An arginine, with a second one nearby on another helix, stands out among the many nonpolar side chains of this site on L-2-amino-thiazoline-4-carboxylic acid hydrolase from Fusobacteriaceae. The designs that follow are variants of an 86-residue minibinder that lays its fourth helix across the site. All structures and binding outcomes here are computed predictions, with no measurements behind them.

Target sequence: MSKIKNEGKNQEKDVQLVRGAIEQRAAWLGLMYEEAKKQGKDIEDIARKAIFKCGCVRGKGFESVMKDHSIQEFKKAWLNENNTRFFEMEIVEDTEEALRLYFHHCPLVSGWVKQGFSDEDIEVLCDIAMDGDRGMASPFQDEFTFELGKTIAQGNCVCELNYIKNKK

Starting binder: GEITQDELLEARKVFQETDDPLDALVKVAKIFGLPDMTKESLLEAFDGDDDEFLEMMFYFMANMFFTFALEQGQPFTPDSFKELFQ

Predicted structure:
């Protein structure tokens, strides 16, 4: 019996369209993961590098609108009222020292559940996909670090994403 | 210089309708105005090997880029797409 709870509450049409695209992204990663296993190959290292690079390109894109590499400028570049709806993001700490978020829904996990992956495989796929978030923060690693907490893929109520100012 | 929402949706449609991952990437490169992204240049970036596994990974990276752009609301450029394959 699956331990994953991932029912989204937002039913807005434009949110469902974007979530559908994210679910398709998850489905392709899942299908490549399965196909590699059938061929006796392990795609994890390659997938992590590719996903990290995609994240890094995303994070570099923020620099053009940021005044400095602070967490506050990163938040302003990344988050807005529109895009916080797709993962049902909640800001639970927003200080100069930390930006901490709860994601109440993960469309990636929805995609993998629909494909019929086991809870064990979903946890692996989720951690691989988190290299996108690791990559997104990496251009700013001189100032702050991304730390992943508990996740929906692990059977928790939320994903905990933390961006924490480095000690000097 | 930014990639428009219409271009993103067209690029995503190309990936849904094109069976060969490298052909799909070349078509998307044309949509984004990147004439130097060819099948040959993509293969040369990885020592010219036609590893089906690497081609599938290129396809995934492009789709991830499209969905990041949709999610974020258009911060990306043709150059940032090209960077994925450098």
């Amino acid at each position: 019996m699956s331990k994953i709870k991932n029912e989204g509450k937002n039913q807005e049409k434009d949110v469902q369209l974007v979530r559908g695209a994210i679910e398709q992204r998850a489905a392709w990663l899942g299908l490549m993961y399965e196909e590699a296993k059938k061929q006796g190959k392990d795609i994890e290292d390659i997938a992590r590098k590719a996903i990290f690079k995609c994240g890094c390109v995303r994070g570099k894109g923020f620099e053009s609108v940021m005044k400095d590499h602070s967490i506050q400028e990163f938040k302003k570049a990344w988050l807005n009222e529109n895009n916080t709806r797709f993962f049902e993001m909640e800001i639970v700490e927003d200080t100069e020292e930390a930006l901490r978020l709860y994601f109440h829904h993960c469309p990636l996990v929805s995609g993998w559940v629909k494909q019929g992956f086991s809870d064990e495989d979903i946890e692996v796929l989720c951690d691989i996909a988190m290299d996108g978030d690791r990559g997104m923060a990496s251009p700013f690693q001189d100032e702050f670090t991304f730390e992943l907490g508990k996740t929906i893929a692990q059977g928790n109520c939320v994903c905990e994403l933390n961006y924490i100012k480095n000690k000097k | 210089g930014e990639i428009t929402q219409d271009e993103l949706l067209e690029a995503r449609k190309v990936f849904q309708e094109t069976d060969d991952p490298l052909d799909a990437l070349v078509k998307v490169a044309k949509i984004f105005g990147l004439p130097d992204m060819t099948k040959e240049s993509l293969l040369e970036a990885f020592d010219g090997d036609d590893d089906e596994f690497l081609e599938m990974m290129f396809y995934f990276m492009a789709n991830m880029f499209f969905t990041f752009a949709l999610e974020q609301g258009q911060p990306f450029t043709p150059d940032s797409f090209k960077e994925l394959f450098q």

Each design is made from the best design so far and compared with it. Swapped residues always belong to the binder, and the residues they touch belong to the target.

## Design 1: position 76

The first swap puts tyrosine in place of Phe76, a loop residue resting on target Arg58. Predicted binding comes out weaker than for the starting binder. No reliable pose emerges, so the cost of the added hydroxyl is unexplained.

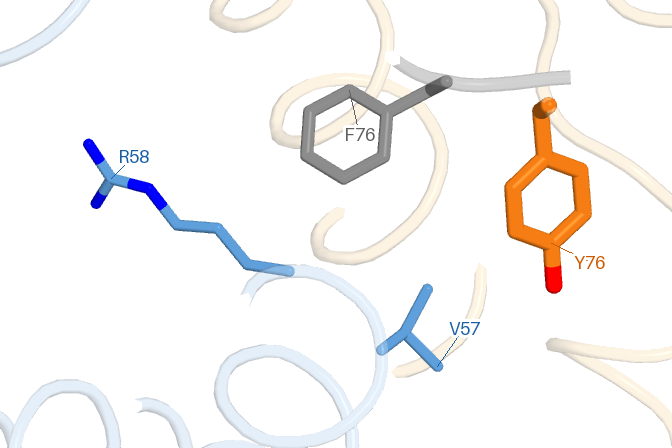
Tyrosine (orange) in place of Phe76 (gray), overlaid on the earlier pose beside target Val57 and Arg58 (blue). These views use one predicted model apiece and draw its polar contacts as dashes; the text counts only contacts that most of the models share.

## Design 2: positions 61, 68, 84 and 86

This design has valine in place of Met61, leucine in place of Phe68, phenylalanine in place of Leu84 and glutamate in place of Gln86. The first three original residues surround target Cys54, while Gln86 grazes Lys53. The computed verdict is a loss. The binder's placement is uncertain, and no single swap can be blamed.

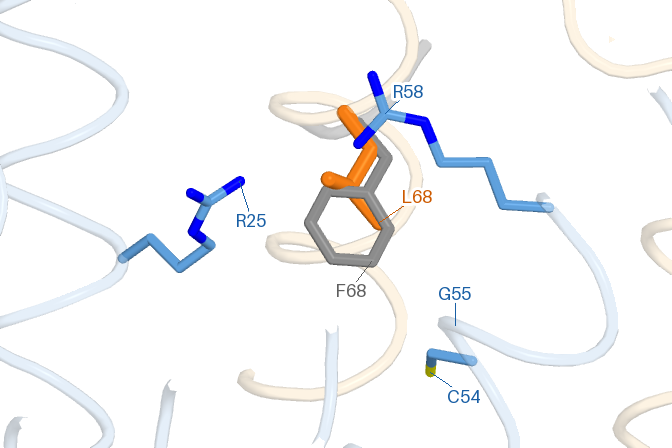
Leucine in place of Phe68, with target Arg25, Cys54 and Arg58.

## Design 3: positions 59, 68, 71 and 72

Phenylalanine goes in place of Tyr59, methionine in place of Phe68, glutamine in place of Glu71 and histidine in place of Gln72. Tyr59 touches target Trp28, and the other three meet Arg58. The set is predicted to reduce affinity sharply. No dependable pose results, though removing a negative charge beside arginines is a plausible cause.

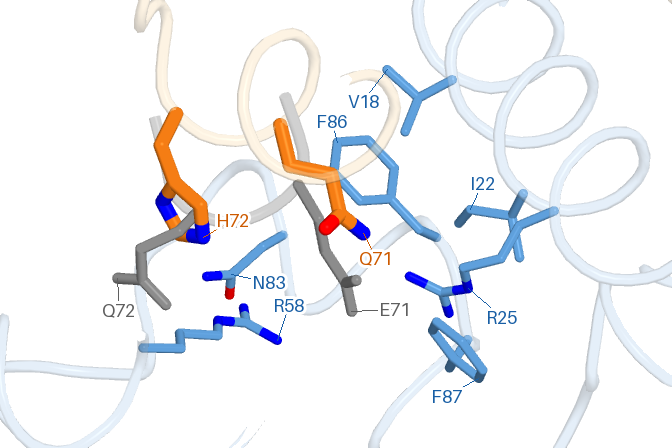
Glutamine in place of Glu71 and histidine in place of Gln72, with target Ile22, Arg25 and Arg58.

## Design 4: positions 60, 61, 70 and 85

The swaps are glutamine in place of Phe60, valine in place of Met61, alanine in place of Leu70 and serine in place of Phe85. Phe60 lies against target Leu29, Met32 and Ile51, and Met61 against Ala50 and Cys54; the others make only glancing contact. This binder is expected to engage far less tightly. Lost nonpolar surface may contribute, but there is no trustworthy structure to check.

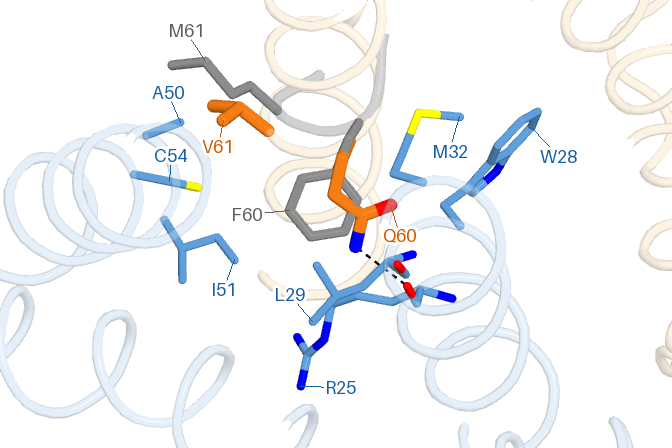
Glutamine in place of Phe60 and valine in place of Met61, with target Leu29, Met32, Ile51 and Cys54.

## Design 5: position 71

Arginine goes in place of Glu71, which forms salt bridges with target Arg25 and Arg58. Modelled binding comes out far weaker. The pose is unresolved, but reversing the charge probably turns two attractions into repulsions.

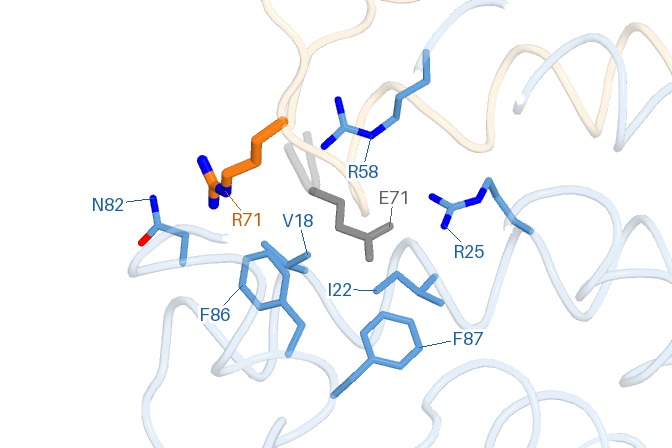
Arginine in place of Glu71, with target Ile22, Arg25 and Arg58.

## Design 6: positions 12 and 60

Isoleucine goes in place of Arg12, which touches target Ala21 and hydrogen-bonds to Gln24, and methionine in place of Phe60, which meets Leu29, Met32 and Ile51. The prediction is a gain, and both swaps are carried forward.

Ile12 makes no lasting contact, while Met60 keeps the ring's partners and adds target Trp28. A flexible chain may fit this nonpolar patch better, although neither swap is tested alone.

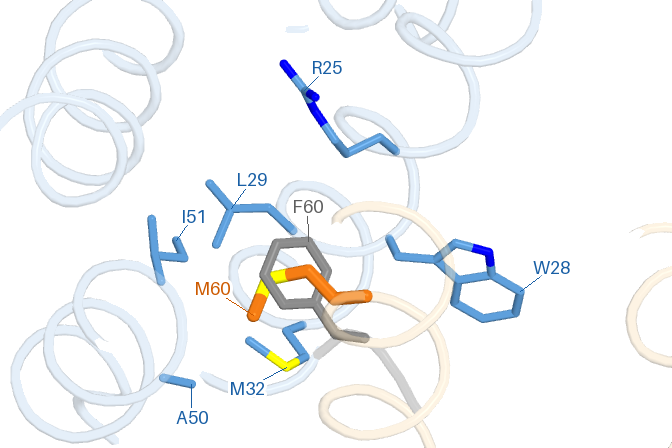
Methionine in place of Phe60, with target Trp28, Leu29, Met32 and Ile51.

## Design 7: positions 52, 53, 71 and 76

Aspartate goes in place of both Glu52 and Phe53, phenylalanine in place of Glu71 and tyrosine in place of Phe76. Glu52 pairs with target Lys41, Phe53 covers the patch around Ala36 and Ile43, Glu71 bridges both arginines, and Phe76 touches Arg58. The combination is classed as strongly reducing predicted affinity.

The binder shifts. Asp53 takes over the Lys41 pairing but gives up the nonpolar patch, and Phe71 touches only target Ala21. Losing the arginine bridges probably accounts for part of the drop.

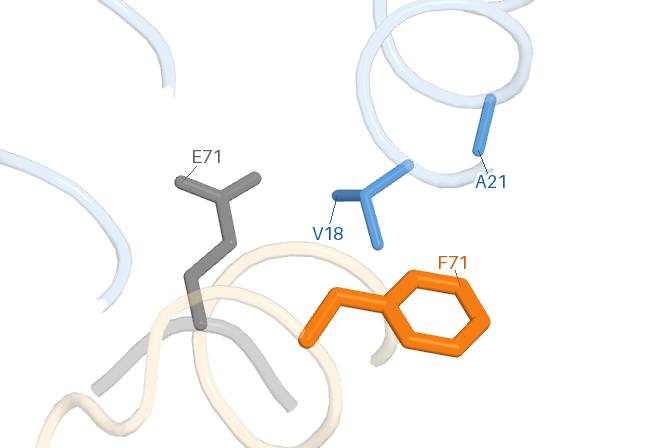
Phenylalanine in place of Glu71 near target Val18 and Ala21, with the old binder overlaid on the new pose.

## Design 8: position 76

Methionine goes in place of Phe76, the ring against target Arg58. This binder is predicted to engage more tightly and becomes the best design so far. Met76 still touches Arg58, and binder Met60 loses target Trp28, so the contacts do not explain the gain. Flexibility may suit this loop better than either aromatic ring.

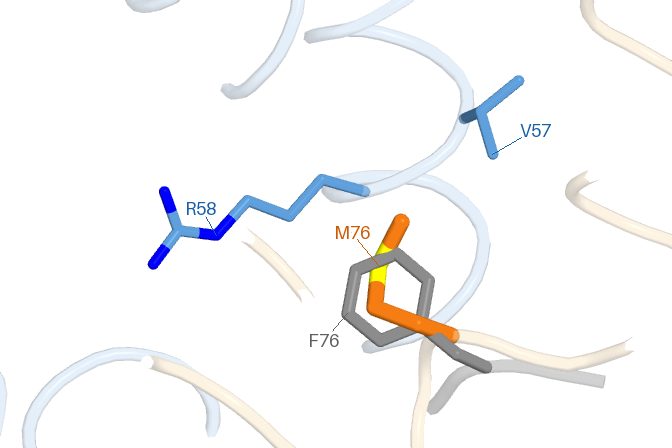
Methionine in place of Phe76, with target Val57 and Arg58.

## Design 9: position 60

Histidine goes in place of Met60, which contacts target Leu29, Met32 and Ile51. Computed binding comes out about equal, and methionine stays. His60 loses Met32 but touches target Arg25 and hydrogen-bonds to its backbone, perhaps an even trade.

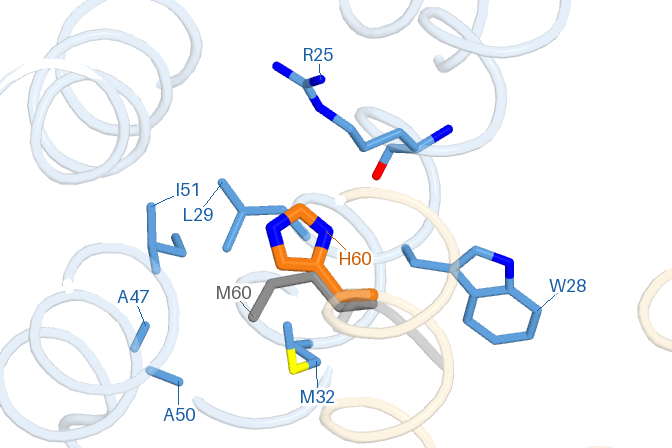
Histidine in place of Met60, with target Arg25, Leu29, Met32 and Ile51.

## Design 10: positions 53 and 68

Methionine goes in place of Phe53, which touches target Glu35, Ala36, Lys41 and Ile43, and aspartate in place of Phe68, which lies on Cys54 and Arg58. The modelled verdict is neutral, and neither swap is kept. Met53 retains only Ile43, while Asp68 forms salt bridges with both target arginines. Charge pairing may compensate for lost packing.

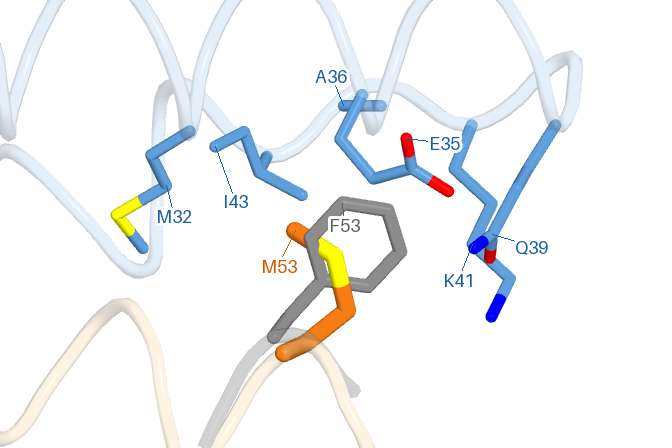
Methionine in place of Phe53, with target Glu35, Ala36, Lys41 and Ile43.

## Design 11: position 68

Tryptophan goes in place of Phe68, against target Cys54 and Arg58. The swap is predicted to lower affinity greatly. Trp68 keeps both partners and adds Gly55, but binder Met76 loses target Arg58. The larger ring may crowd its neighbours.

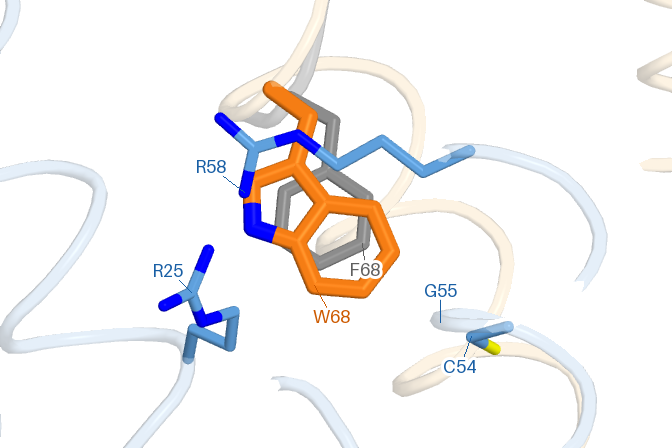
Tryptophan in place of Phe68, with target Cys54, Gly55 and Arg58.

## Design 12: position 70

Phenylalanine goes in place of Leu70, which only brushes target Ala21 and Asn82. The binder is expected to hold far less tightly. Phe70 makes a backbone hydrogen bond with Asn82, while binder Gln72 and Pro75 lose their packing against target Trp78 and Phe62, respectively. The added bulk may disturb the adjoining loop.

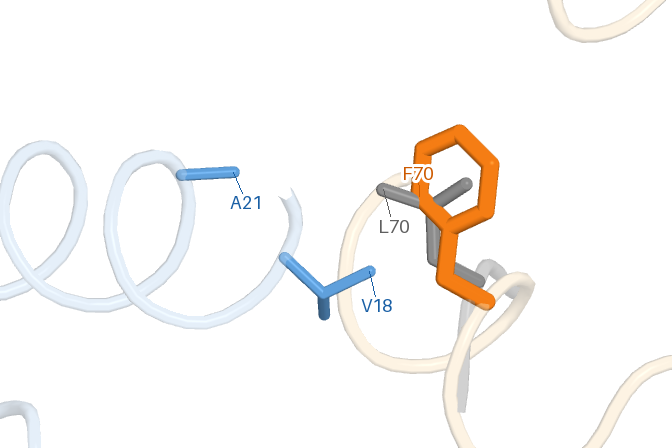
Phenylalanine in place of Leu70, with target Val18 and Ala21.

## Design 13: positions 83 and 84

Phenylalanine goes in place of both Glu83, which touches target Val57 and pairs with Lys60, and Leu84, which meets Lys53 and Cys54. Predicted binding comes out much weaker. No clear pose emerges; two rings may be too bulky for this face of the binder's fifth helix.

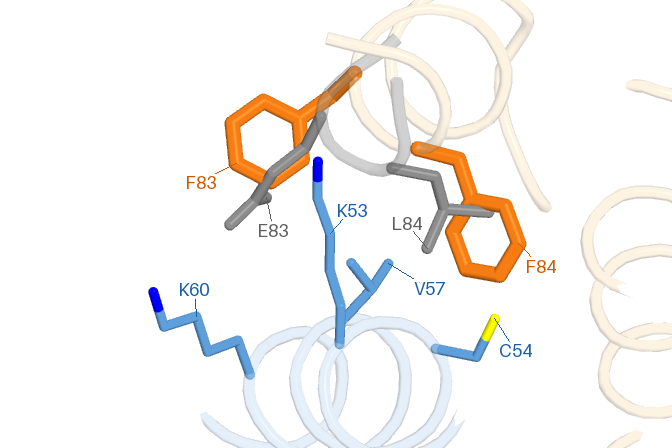
Phenylalanine in place of Glu83 and Leu84, with target Lys53, Cys54, Val57 and Lys60.

## Design 14: positions 56, 59, 70 and 75

This design has valine in place of Met56, leucine in place of Tyr59, glycine in place of Leu70 and isoleucine in place of Pro75. Met56 touches target Met32 and Glu35, Tyr59 meets Trp28, Leu70 grazes the surface, and Pro75 rests on Gly61 and Phe62. The computed result is a large loss. Valine and glycine could destabilize the helix, but no reliable structure is available.

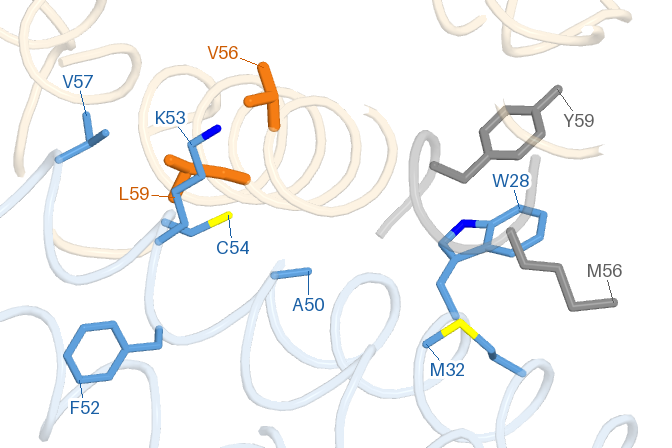
Valine in place of Met56 and leucine in place of Tyr59, overlaid on the earlier pose with target Trp28 and Met32.

## Design 15: position 71

Isoleucine goes in place of Glu71, which here pairs with target Arg58 and contacts Asn80 and Phe86. The swap is classed as sharply reducing modelled affinity. Ile71 nestles against target Val18, Ile22, Asn83 and Phe86, but the salt bridge disappears, as does binder Gln72's hydrogen bond to Arg58. Nonpolar contact apparently cannot replace the charge.

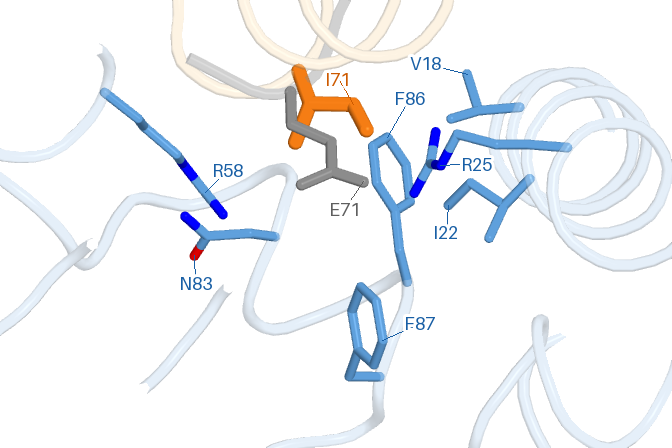
Isoleucine in place of Glu71, with target Val18, Ile22, Arg58 and Phe86.

## Design 16: positions 53 and 72

Methionine goes in place of Phe53, on the target's Ala36 and Ile43 patch, and serine in place of Gln72, which reaches Arg58, Phe62, Ala77, Trp78 and Asn83. This binder is predicted to engage about as tightly as the best design so far, which stays unchanged. Met53 touches target Met32, Glu35 and Ile43. Ser72 keeps just the Arg58 hydrogen bond and Phe62 contact, suggesting that glutamine's longer reach is dispensable.

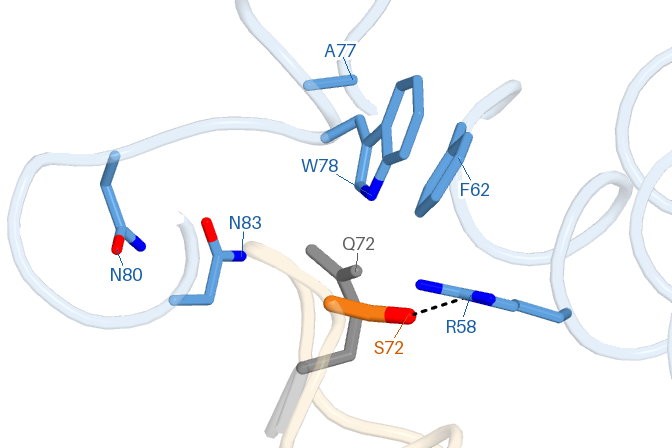
Serine in place of Gln72, with target Arg58, Phe62, Ala77 and Trp78.

## Design 17: positions 53, 59, 72 and 74

Methionine in place of Phe53 and serine in place of Gln72 return, joined by alanine in place of Tyr59, which touches target Trp28, and valine in place of Gln74, which has no stable partner. Computed binding comes out stronger, and all four swaps are kept.

Ala59 still meets Trp28, while Val74 settles against target Phe62, Val65 and Ala77. Because the first two swaps are neutral together, the gain probably involves the added pair. Valine's new nonpolar contacts are a likely cause, but its effect cannot be separated from alanine's.

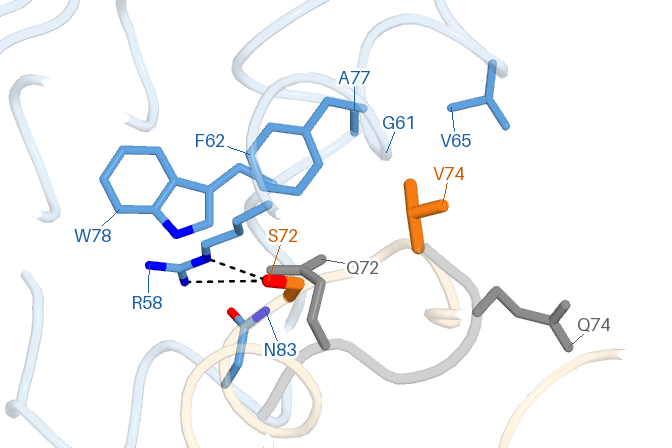
Serine in place of Gln72 and valine in place of Gln74, with target Arg58, Phe62, Val65 and Ala77.

## Design 18: positions 61, 68, 73 and 83

Serine goes in place of Met61, arginine in place of Phe68, isoleucine in place of Gly73 and aspartate in place of Glu83. Met61 and Phe68 flank target Cys54, Gly73 bonds backbone to backbone with Ala77 and Trp78, and Glu83 has a backbone hydrogen bond with Lys53. The predicted verdict is a heavy loss.

Asp83 keeps its bond, but Ser61 scarcely reaches the target, Ile73 loses the backbone pairing, and Arg68 brings positive charge close to target Arg25. Any of these three could contribute.

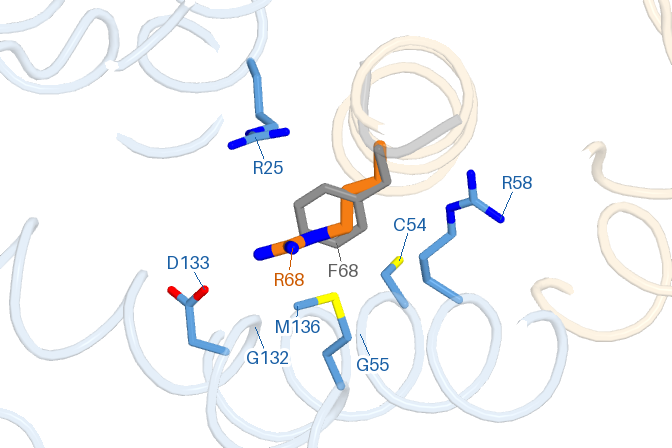
Arginine in place of Phe68, with target Arg25, Arg58 and Gly132.

## What the predictions favor

Design 17 is the best overall, with predicted binding far stronger than the starting binder's. It carries Ile12, Met53, Ala59, Met60, Ser72, Val74 and Met76.

Final binder: GEITQDELLEAIKVFQETDDPLDALVKVAKIFGLPDMTKESLLEAFDGDDDEMLEMMFAMMANMFFTFALESGVPMTPDSFKELFQ

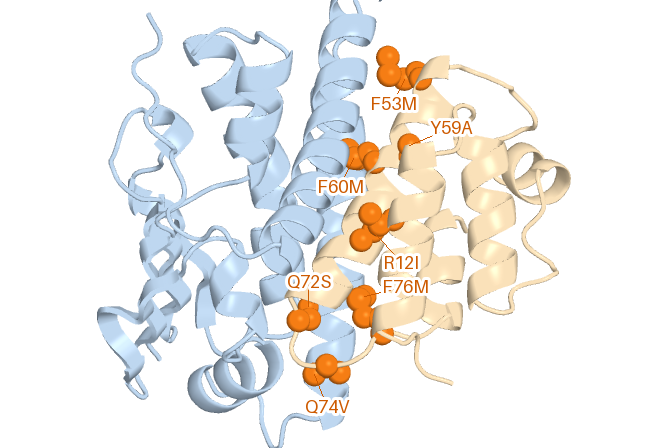
The final complex, with the target pale blue, the binder pale orange and side chains that differ from the start as orange spheres.

The predictions most clearly favor glutamate at binder position 71, facing target Arg25 and Arg58. Along the same helix, methionines at 53, 56, 57, 60, 61 and 64 cover the target's nonpolar surface around Met32, Ile51 and Cys54, while binder Thr67 hydrogen-bonds to Arg25. Phenylalanine suits position 68. Polar residues can be tolerated where they find partners, as with histidine at 60 or, in one paired swap, aspartate at 68.

In the binder's following loop, the favored arrangement is serine or glutamine at 72 to hydrogen-bond with target Arg58, glycine at 73 and methionine at 76, with valine at 74 probably helping on the target's Phe62 patch. The predictions argue against positive or nonpolar residues at binder position 71, tryptophan at 68, phenylalanine at 70 and tyrosine at 76. On the less certain evidence of combined swaps, they also discourage arginine at 68 and a pair of aromatic rings at 83 and 84.